# Side-chain substitutions in a minibinder for a STAS/SEC14 domain protein

The target is a STAS/SEC14 domain-containing protein from Cyanobacteriota.

Target sequence: MLTLIALDHPSVVAMSIEGKIEREDIEKISQAIEEKLQHSPHLQAYVEVKQLGWITPDALLEDLKIGFNHFKDFDKKAVVCDAKWINSLLPLARRLFPSLEVVCFGWSEQEQARQWILKE

Starting binder: GNEDEEVSEENLEELAEIMKELAEDPTEESAEKAIKKIRKVLKKMPDKEKRKVVLAFMFMNGFMPPDDEKDREKLADEIIEILEKQ

This is the structural model for those sequences.
Amino acid sequence: MLTLIALDHPSVVAMSIEGKIEREDIEKISQAIEEKLQHSPHLQAYVEVKQLGWITPDALLEDLKIGFNHFKDFDKKAVVCDAKWINSLLPLARRLFPSLEVVCFGWSEQEQARQWILKE
Amino acid sequence: GNEDEEVSEENLEELAEIMKELAEDPTEESAEKAIKKIRKVLKKMPDKEKRKVVLAFMFMNGFMPPDDEKDREKLADEIIEILEKQ
Repeated sequence: MLTLIALDHPSVVAMSIEGKIEREDIEKISQAIEEKLQHSPHLQAYVEVKQLGWITPDALLEDLKIGFNHFKDFDKKAVVCDAKWINSLLPLARRLFPSLEVVCFGWSEQEQARQWILKE
Repeated sequence: GNEDEEVSEENLEELAEIMKELAEDPTEESAEKAIKKIRKVLKKMPDKEKRKVVLAFMFMNGFMPPDDEKDREKLADEIIEILEKQ
């Protein structure tokens, strides 16, 4: 399940992920992105991963389309998780998405992640 | 070994060029074309490279891979299978 988080910021799309991801969850993200783009030309993403289960094929395809359609619209992304293996992906991700600044935070650093993504 | 390391520079340059072209004209049509081009590059890669690329795309597109290594590999393999069928 994906739940949108209300952070009081006009350009931040915030979400919490726990368990299975389905097409309806991806549609929530798409609607939130489109709504905020009406008011801000560049967005920031804040993602908390409590527990990730499984993603359905329909949700995956929709996520890829949304991401590829909007990736230039985001300039910063904070991911809160205790997944040190992500650091091995960052060099590859930087080559593929050079305009997006991504930082991974552990759960003990959740407040730092919020401060970083809300900072202007 | 060496297969655990990195995506080959040649394949990475191809992927980066696809993403650059998409960034210049990001539409639903361009995204679908980019996915097809990425699939073609992935078919040339060893499985370990494919998994890294797929996991990087998942991560950058807002989807967080599982913490468990076996679950990540299983999910990456499923995504690769879906992409290769498209």

Every structure here is a computer model, and every effect on binding is predicted from those models rather than measured.

## What does valine in place of Ala56 do?

Predicted affinity increases. In the binder's third helix, Ala56 touches only the target's Leu92, while valine also reaches Leu89 and Ala93. The binder's Leu55 loses contact with Leu89, but the extra methyl groups probably fill this hydrophobic stretch of target helix more fully. This design becomes the baseline.

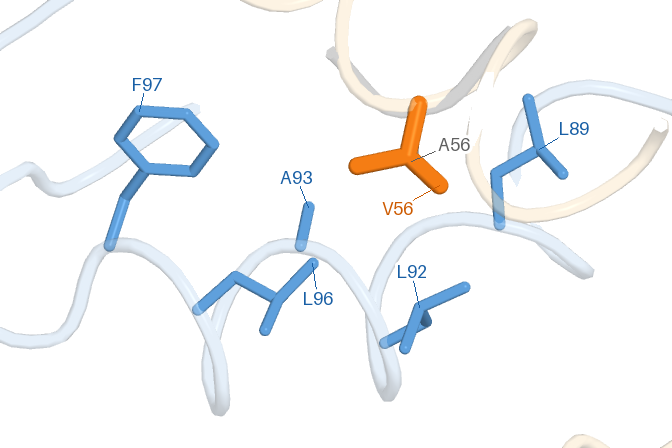
Valine in place of Ala56 near target Leu89, Leu92 and Ala93, with the old side chain gray, the new one orange and target residues blue. Throughout, dashed lines are the polar contacts of just the one model drawn; the text follows the consensus of the predictions, so the two can differ.

## How about tyrosine in place of Lys52 and histidine in place of Phe57?

The pair is predicted to be strongly deleterious. In the baseline's third helix, Lys52 lies against target Leu89 and Leu92, and Phe57 against target Phe68, Leu96 and Phe97. The variant has no reliable modelled pose, so its contacts are unknown. A polar histidine may suit that oily cluster poorly, though tyrosine could share the blame. Both are dropped.

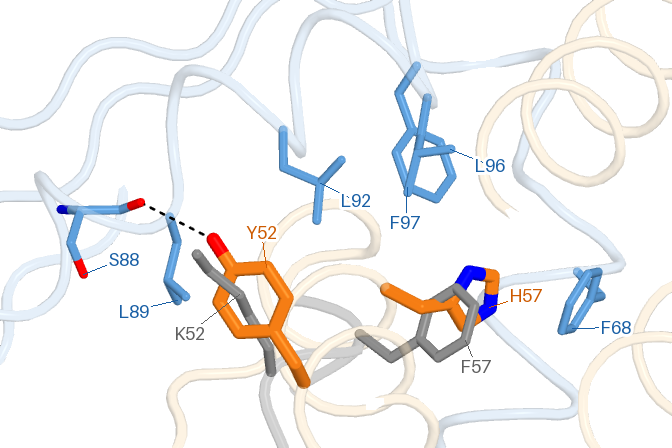
Tyrosine in place of Lys52 and histidine in place of Phe57, with target Phe68, Leu89, Leu92, Leu96 and Phe97.

## What about valine in place of Leu12 and glutamine in place of Leu75?

This design is a better predicted binder. In the first helix, Val12 keeps leucine's contacts with target Leu92 and Arg95 but gives up Leu96. In the fourth, Leu75 has no consistent partner in the baseline, whereas glutamine rests against target Trp54 and hydrogen-bonds to the backbone of target Ile55. That bond is a plausible source of the gain, although neither substitution is tested alone. Both join the baseline.

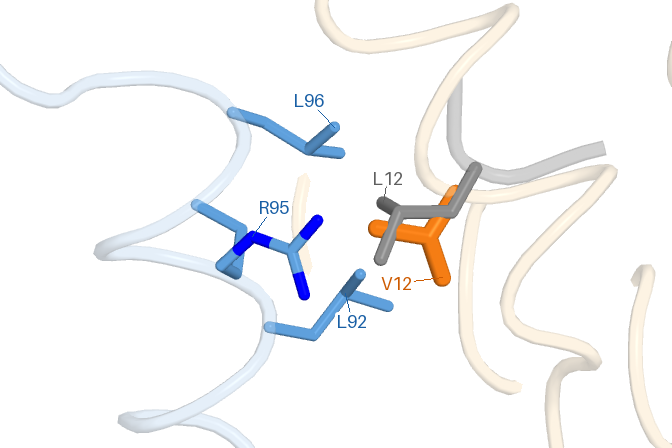
Valine in place of Leu12, with target Leu92, Arg95 and Leu96.

## What happens with phenylalanine in place of Leu15?

Predicted affinity decreases sharply. Leu15, in the binder's first helix, only grazes target Leu96. Phenylalanine makes full contact with it, but the binder's Met19 and Phe57 lose Leu96 and its Val12 loses target Leu92. Although binder Val56 gains contacts, the ring seems to disturb an arrangement that already fits. Leu15 stays.

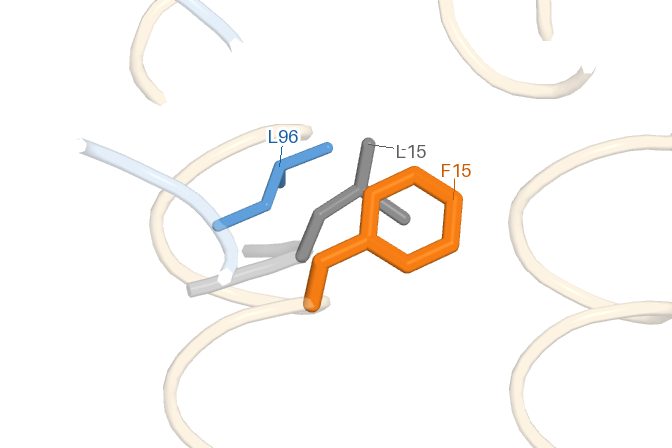
Phenylalanine in place of Leu15, beside target Leu96.

## What of phenylalanine in place of Leu55, leucine in place of Phe59, glutamate in place of Pro66 and valine in place of Leu83?

Together they are predicted to be harmful, and none is kept. Binder Phe59, in the third helix, touches target Val79, Ile86, Leu90, Val102 and Cys104 and makes a backbone hydrogen bond to target Lys77. Leucine retains only Val79 and Ile86. In the following loop, Glu66 loosens proline's contact with target Gly53 and Trp54, while Val83 loses a faint contact with target Leu64. Phe55 adds target Trp85. An underfilled pocket at position 59 is a likely cost, but it is not isolated.

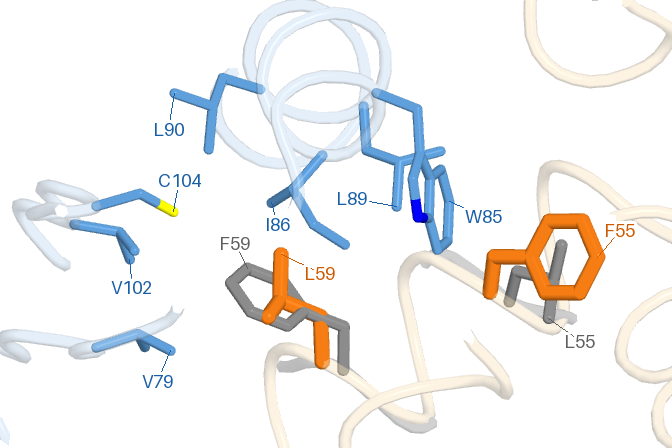
Leucine in place of Phe59 and phenylalanine in place of Leu55, with target Val79, Trp85, Ile86, Leu89, Leu90, Val102 and Cys104.

## What does alanine in place of Phe63 do?

It is predicted to be beneficial. In the loop after the binder's third helix, Phe63 touches target Ile55 and Leu60, and alanine keeps only Ile55. Meanwhile binder Phe59 gains target Leu89, and binder Met64 loses target Val79. The contacts do not clearly explain the gain, though a smaller side chain may let the loop settle more comfortably. Ala63 enters the baseline.

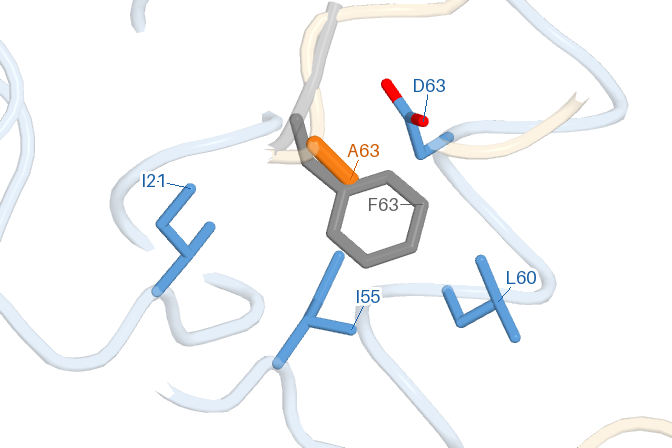
Alanine in place of Phe63, with target Ile21, Ile55, Leu60 and Asp63.

## And histidine in place of Asn2?

The substitution is predicted to be neutral. Neither side chain makes lasting contact with the target from this loop at the binder's N-terminus, so little effect is to be expected. The baseline keeps Asn2.

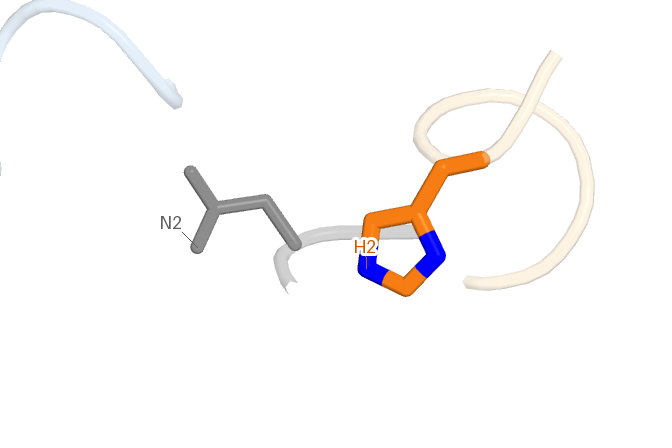
Histidine in place of Asn2, with the old binder overlaid on the new pose and no target residue near enough to draw.

## How does phenylalanine in place of Leu22 fare?

Predicted affinity is essentially unchanged. From the binder's first helix, either residue meets target Phe68 and Phe71. With the larger ring, binder Met19 and Ile38 lose Phe68, while binder Glu3 picks up target Trp85 and Ser88. Contacts appear to be redistributed without net benefit, and Leu22 remains.

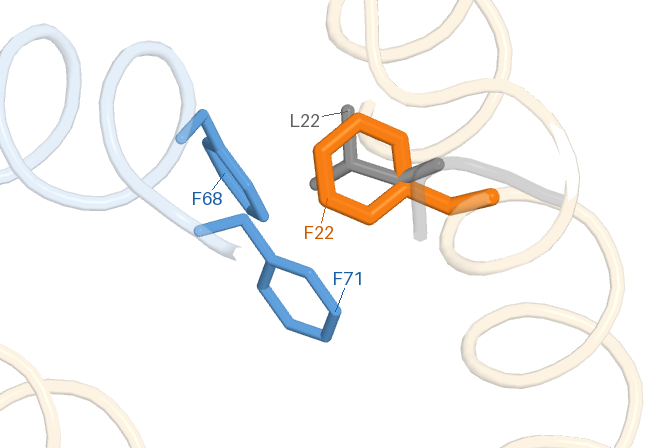
Phenylalanine in place of Leu22, with target Phe68 and Phe71.

## What about glutamine in place of Pro26 and tyrosine in place of Val56?

This is a far poorer predicted binder. Loop residue Pro26 touches target Lys72, and glutamine adds hydrogen bonds to the backbone of target Phe71 and Lys72. Tyr56 trades valine's contact with target Leu89 for Leu96, which binder Met19 and Phe57 both lose. Tyrosine may be too bulky here, although removing proline's rigidity could also matter. Neither is carried forward.

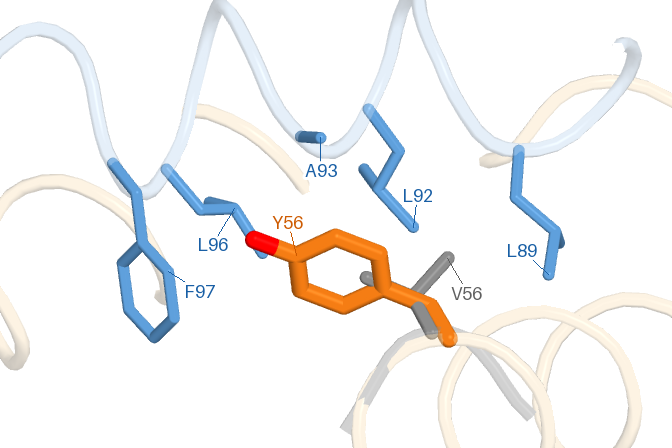
Tyrosine in place of Val56, with target Leu89, Leu92, Ala93, Leu96 and Phe97.

## What comes of glycine in place of Thr27, leucine in place of Asn61, isoleucine in place of Pro66 and valine in place of Ile79?

The combination is predicted to be helpful. At the end of the binder's third helix, Asn61 touches only target Leu64, while leucine extends to Gly67, Phe68, Phe71 and Phe97. Gly27 still skims target Asn69, Val79 still meets target Leu60, and Ile66 loses proline's contact with target Trp54. Replacing an amide with a hydrocarbon among aromatic rings is the likeliest benefit, though it is not tested separately. All four enter the baseline.

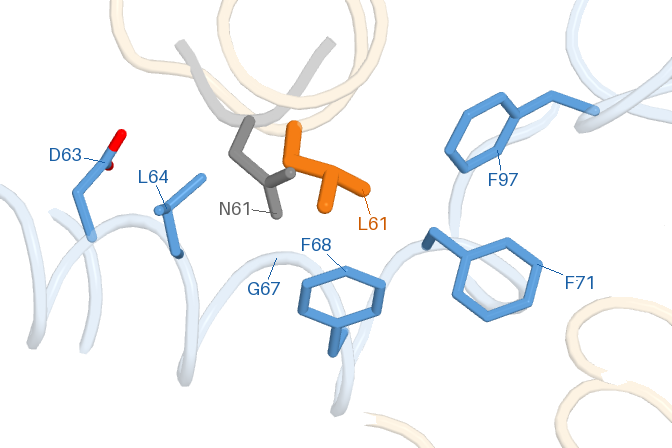
Leucine in place of Asn61, with target Leu64, Gly67, Phe68, Phe71 and Phe97.

## What happens with isoleucine in place of Leu15?

Predicted affinity decreases. Like phenylalanine, isoleucine engages target Leu96 more fully than leucine does, and again binder Met19 and Phe57 lose it. Since isoleucine and leucine are the same size, shape probably matters here as well as bulk. The baseline retains Leu15.

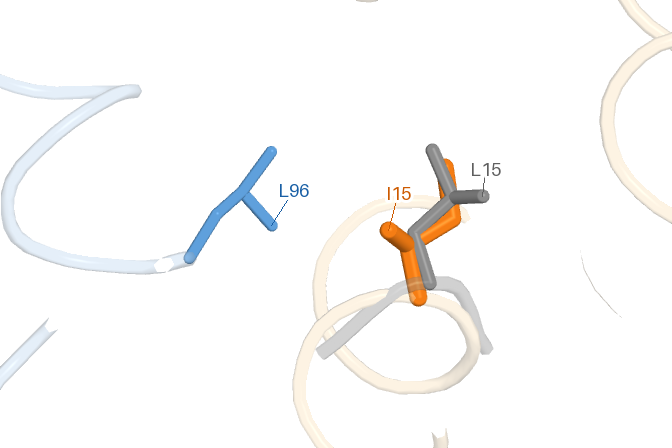
Isoleucine in place of Leu15, beside target Leu96.

## How about threonine in place of Val12 and asparagine in place of Leu61?

These substitutions are predicted to be deleterious, and both are discarded. Binder Thr12 keeps target Arg95 but loses Leu92. Binder Asn61 keeps target Gly67 but loses Leu64, Phe68, Phe71 and Phe97. Each brings a polar group to a hydrophobic surface, so either could be responsible.

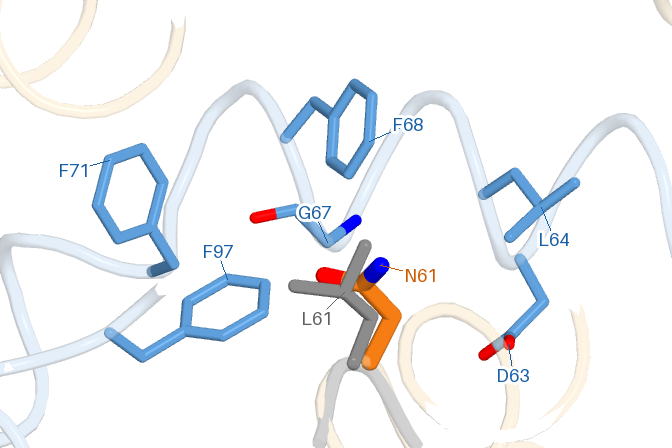
Asparagine in place of Leu61, with target Leu64, Gly67, Phe68, Phe71 and Phe97.

## What does lysine in place of Arg72 do?

It is predicted to be harmful, despite preserving the charge. Both residues reach target Trp85 from the binder's fourth helix. With lysine, however, binder Pro65 loses Trp85 and binder Phe59 loses target Cys104, amid other gains and losses. Arginine's flat guanidinium group may sit better against the tryptophan ring. Arg72 stays.

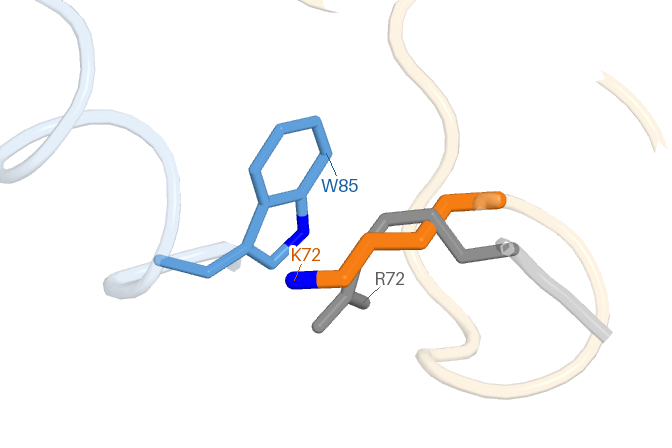
Lysine in place of Arg72, beside target Trp85.

## What about asparagine in place of Leu61 with leucine in place of Val79?

This pairing is predicted to be harmless but no improvement. Binder Asn61 holds target Gly67 and Phe68 while losing Leu64, Phe71 and Phe97. Leu79, in the fourth helix, touches target Leu60 as valine does. Binder Met58 now joins it there, and binder Lys74 and Gln75 gain target Trp54. Those gains may offset the losses at position 61. The baseline is unchanged.

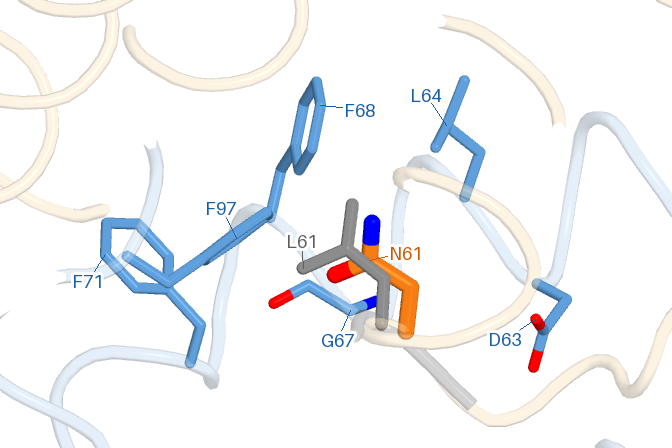
Asparagine in place of Leu61, with target Gly67, Phe68, Phe71 and Phe97.

## And glutamine in place of Gly27 with valine in place of Gln86?

Predicted affinity stays about level. The binder's Gly27 brushes target Asn69 and its C-terminal Gln86 touches target Leu61, while neither replacement holds a regular contact. These peripheral positions seem to contribute little, and neither substitution is adopted.

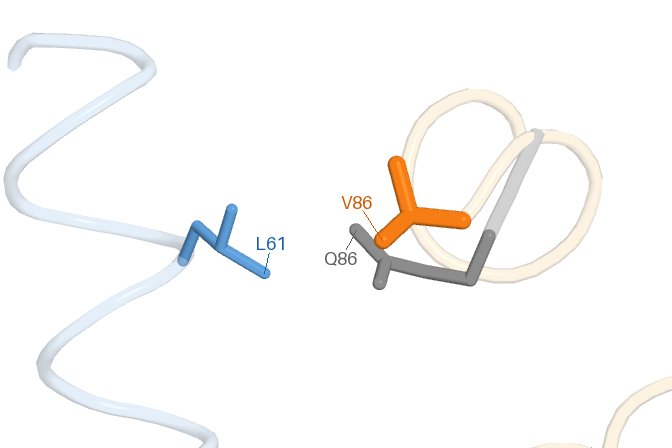
Valine in place of Gln86, near target Leu61.

## How do proline in place of Ile66 and leucine in place of Val79 fare?

Predicted affinity increases. Binder Ile66 only skims target Leu52, Gly53 and Trp85, whereas the restored proline sits against Gly53 and Trp54. Leu79 keeps target Leu60, binder Met58 again gains it, and binder Asp71 and Lys74 gain Trp54. Proline may brace the loop while leucine fills more space beside Leu60, but their shares cannot be separated. Both go into the baseline.

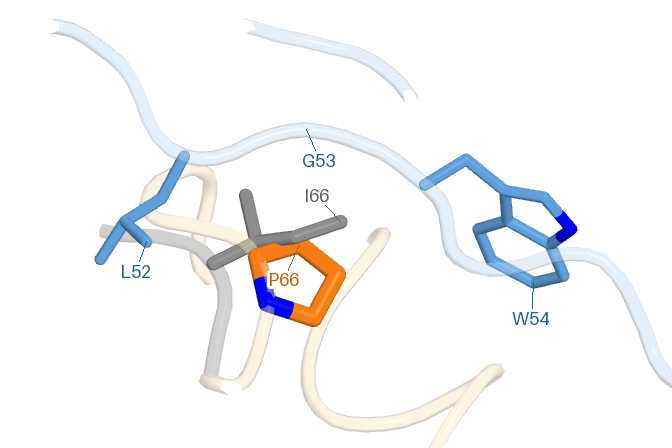
Proline in place of Ile66, with target Leu52, Gly53 and Trp54.

## What of isoleucine in place of Leu15 and alanine in place of Leu55?

The design is a poorer predicted binder. Binder Ile15 again presses against target Leu96, and binder Ala55 still touches target Leu89, with less side chain to bury. Isoleucine was unfavorable on its own and could account for the decline, leaving alanine's effect uncertain. Both leucines remain.

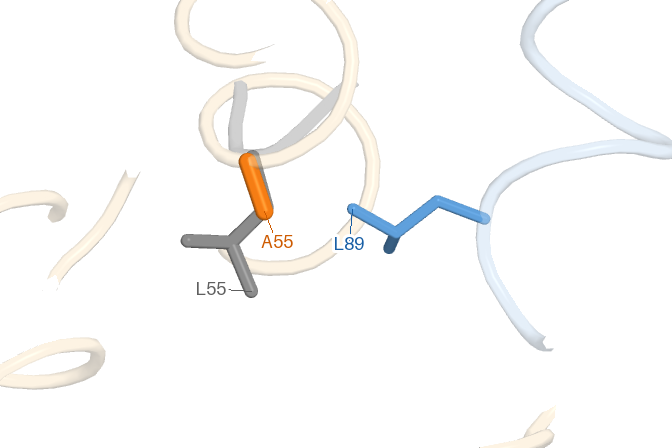
Alanine in place of Leu55, beside target Leu89.

## What happens with glycine in place of Ala23 and valine in place of Ala31?

The pair is predicted to be neutral. In the binder's first helix, glycine weakens alanine's contact with target Phe71, and nearby Pro26 loses target Lys72. In the second, valine turns a glancing contact with target Asn69 into a firmer one with both Phe68 and Asn69. Gains and losses may cancel, and the baseline keeps both alanines.

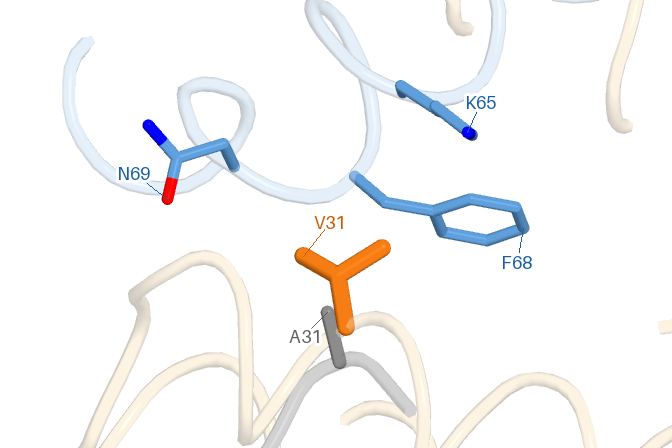
Valine in place of Ala31, with target Lys65, Phe68 and Asn69.

## How about histidine in place of Leu55 and leucine in place of Val56?

Predicted affinity decreases, so neither is kept. Binder His55 still meets target Leu89, but with a more polar side chain. Leu56, like tyrosine earlier, shifts from target Leu89 toward Leu96, and binder Phe59 loses target Leu90. Valine may be the best size for position 56, though both larger residues came with other substitutions.

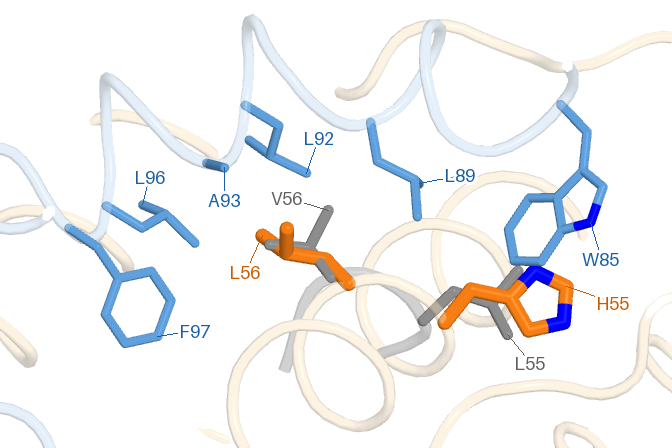
Leucine in place of Val56 and histidine in place of Leu55, with target Trp85, Leu89, Leu92, Ala93, Leu96 and Phe97.

## The final design

The best design is the baseline reached by restoring Pro66 and adding Leu79. It is a far better predicted binder than the start, with a confidently modelled interface, and differs by Val12, Gly27, Val56, Leu61, Ala63, Gln75 and Leu79.

Final binder: GNEDEEVSEENVEELAEIMKELAEDPGEESAEKAIKKIRKVLKKMPDKEKRKVVLVFMFMLGAMPPDDEKDREKQADELIEILEKQ

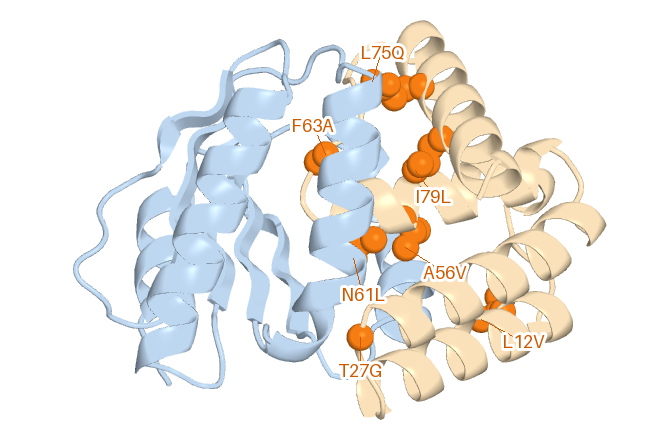
The final complex, with the target pale blue, the binder pale orange and side chains that differ from the start as orange spheres.

## What does this target want from a binder?

The predictions favor a hydrophobic third helix fitted closely to the target. Binder position 56 suits a compact valine against target Leu89, Leu92 and Ala93. Phe59 reaches the pocket around target Val79, Ile86, Leu90 and Val102, while Phe57, Met60 and Leu61 gather around target Phe97. From the first two helices, binder Met19, Leu22, Ile35 and Ile38 cover target Phe68, and at the edge binder Glu9 forms a salt bridge with target Arg95.

In the binder's following loop and fourth helix, the models favor a small residue at 63 and arginine at 72, against target Trp85. The preferred combinations also include proline at 66 beside target Trp54, glutamine at 75 bonding to the backbone of target Ile55, and leucine at 79 against target Leu60.

The predictions argue against replacing binder Leu15 with phenylalanine or isoleucine, even though both add contact. More tentatively, because these came in combinations, they discourage bulk at binder position 56, a smaller residue at 59, and polar side chains at 12, 55, 57 and 61. They favor side chains that fill hydrophobic space while leaving their neighbors' contacts intact.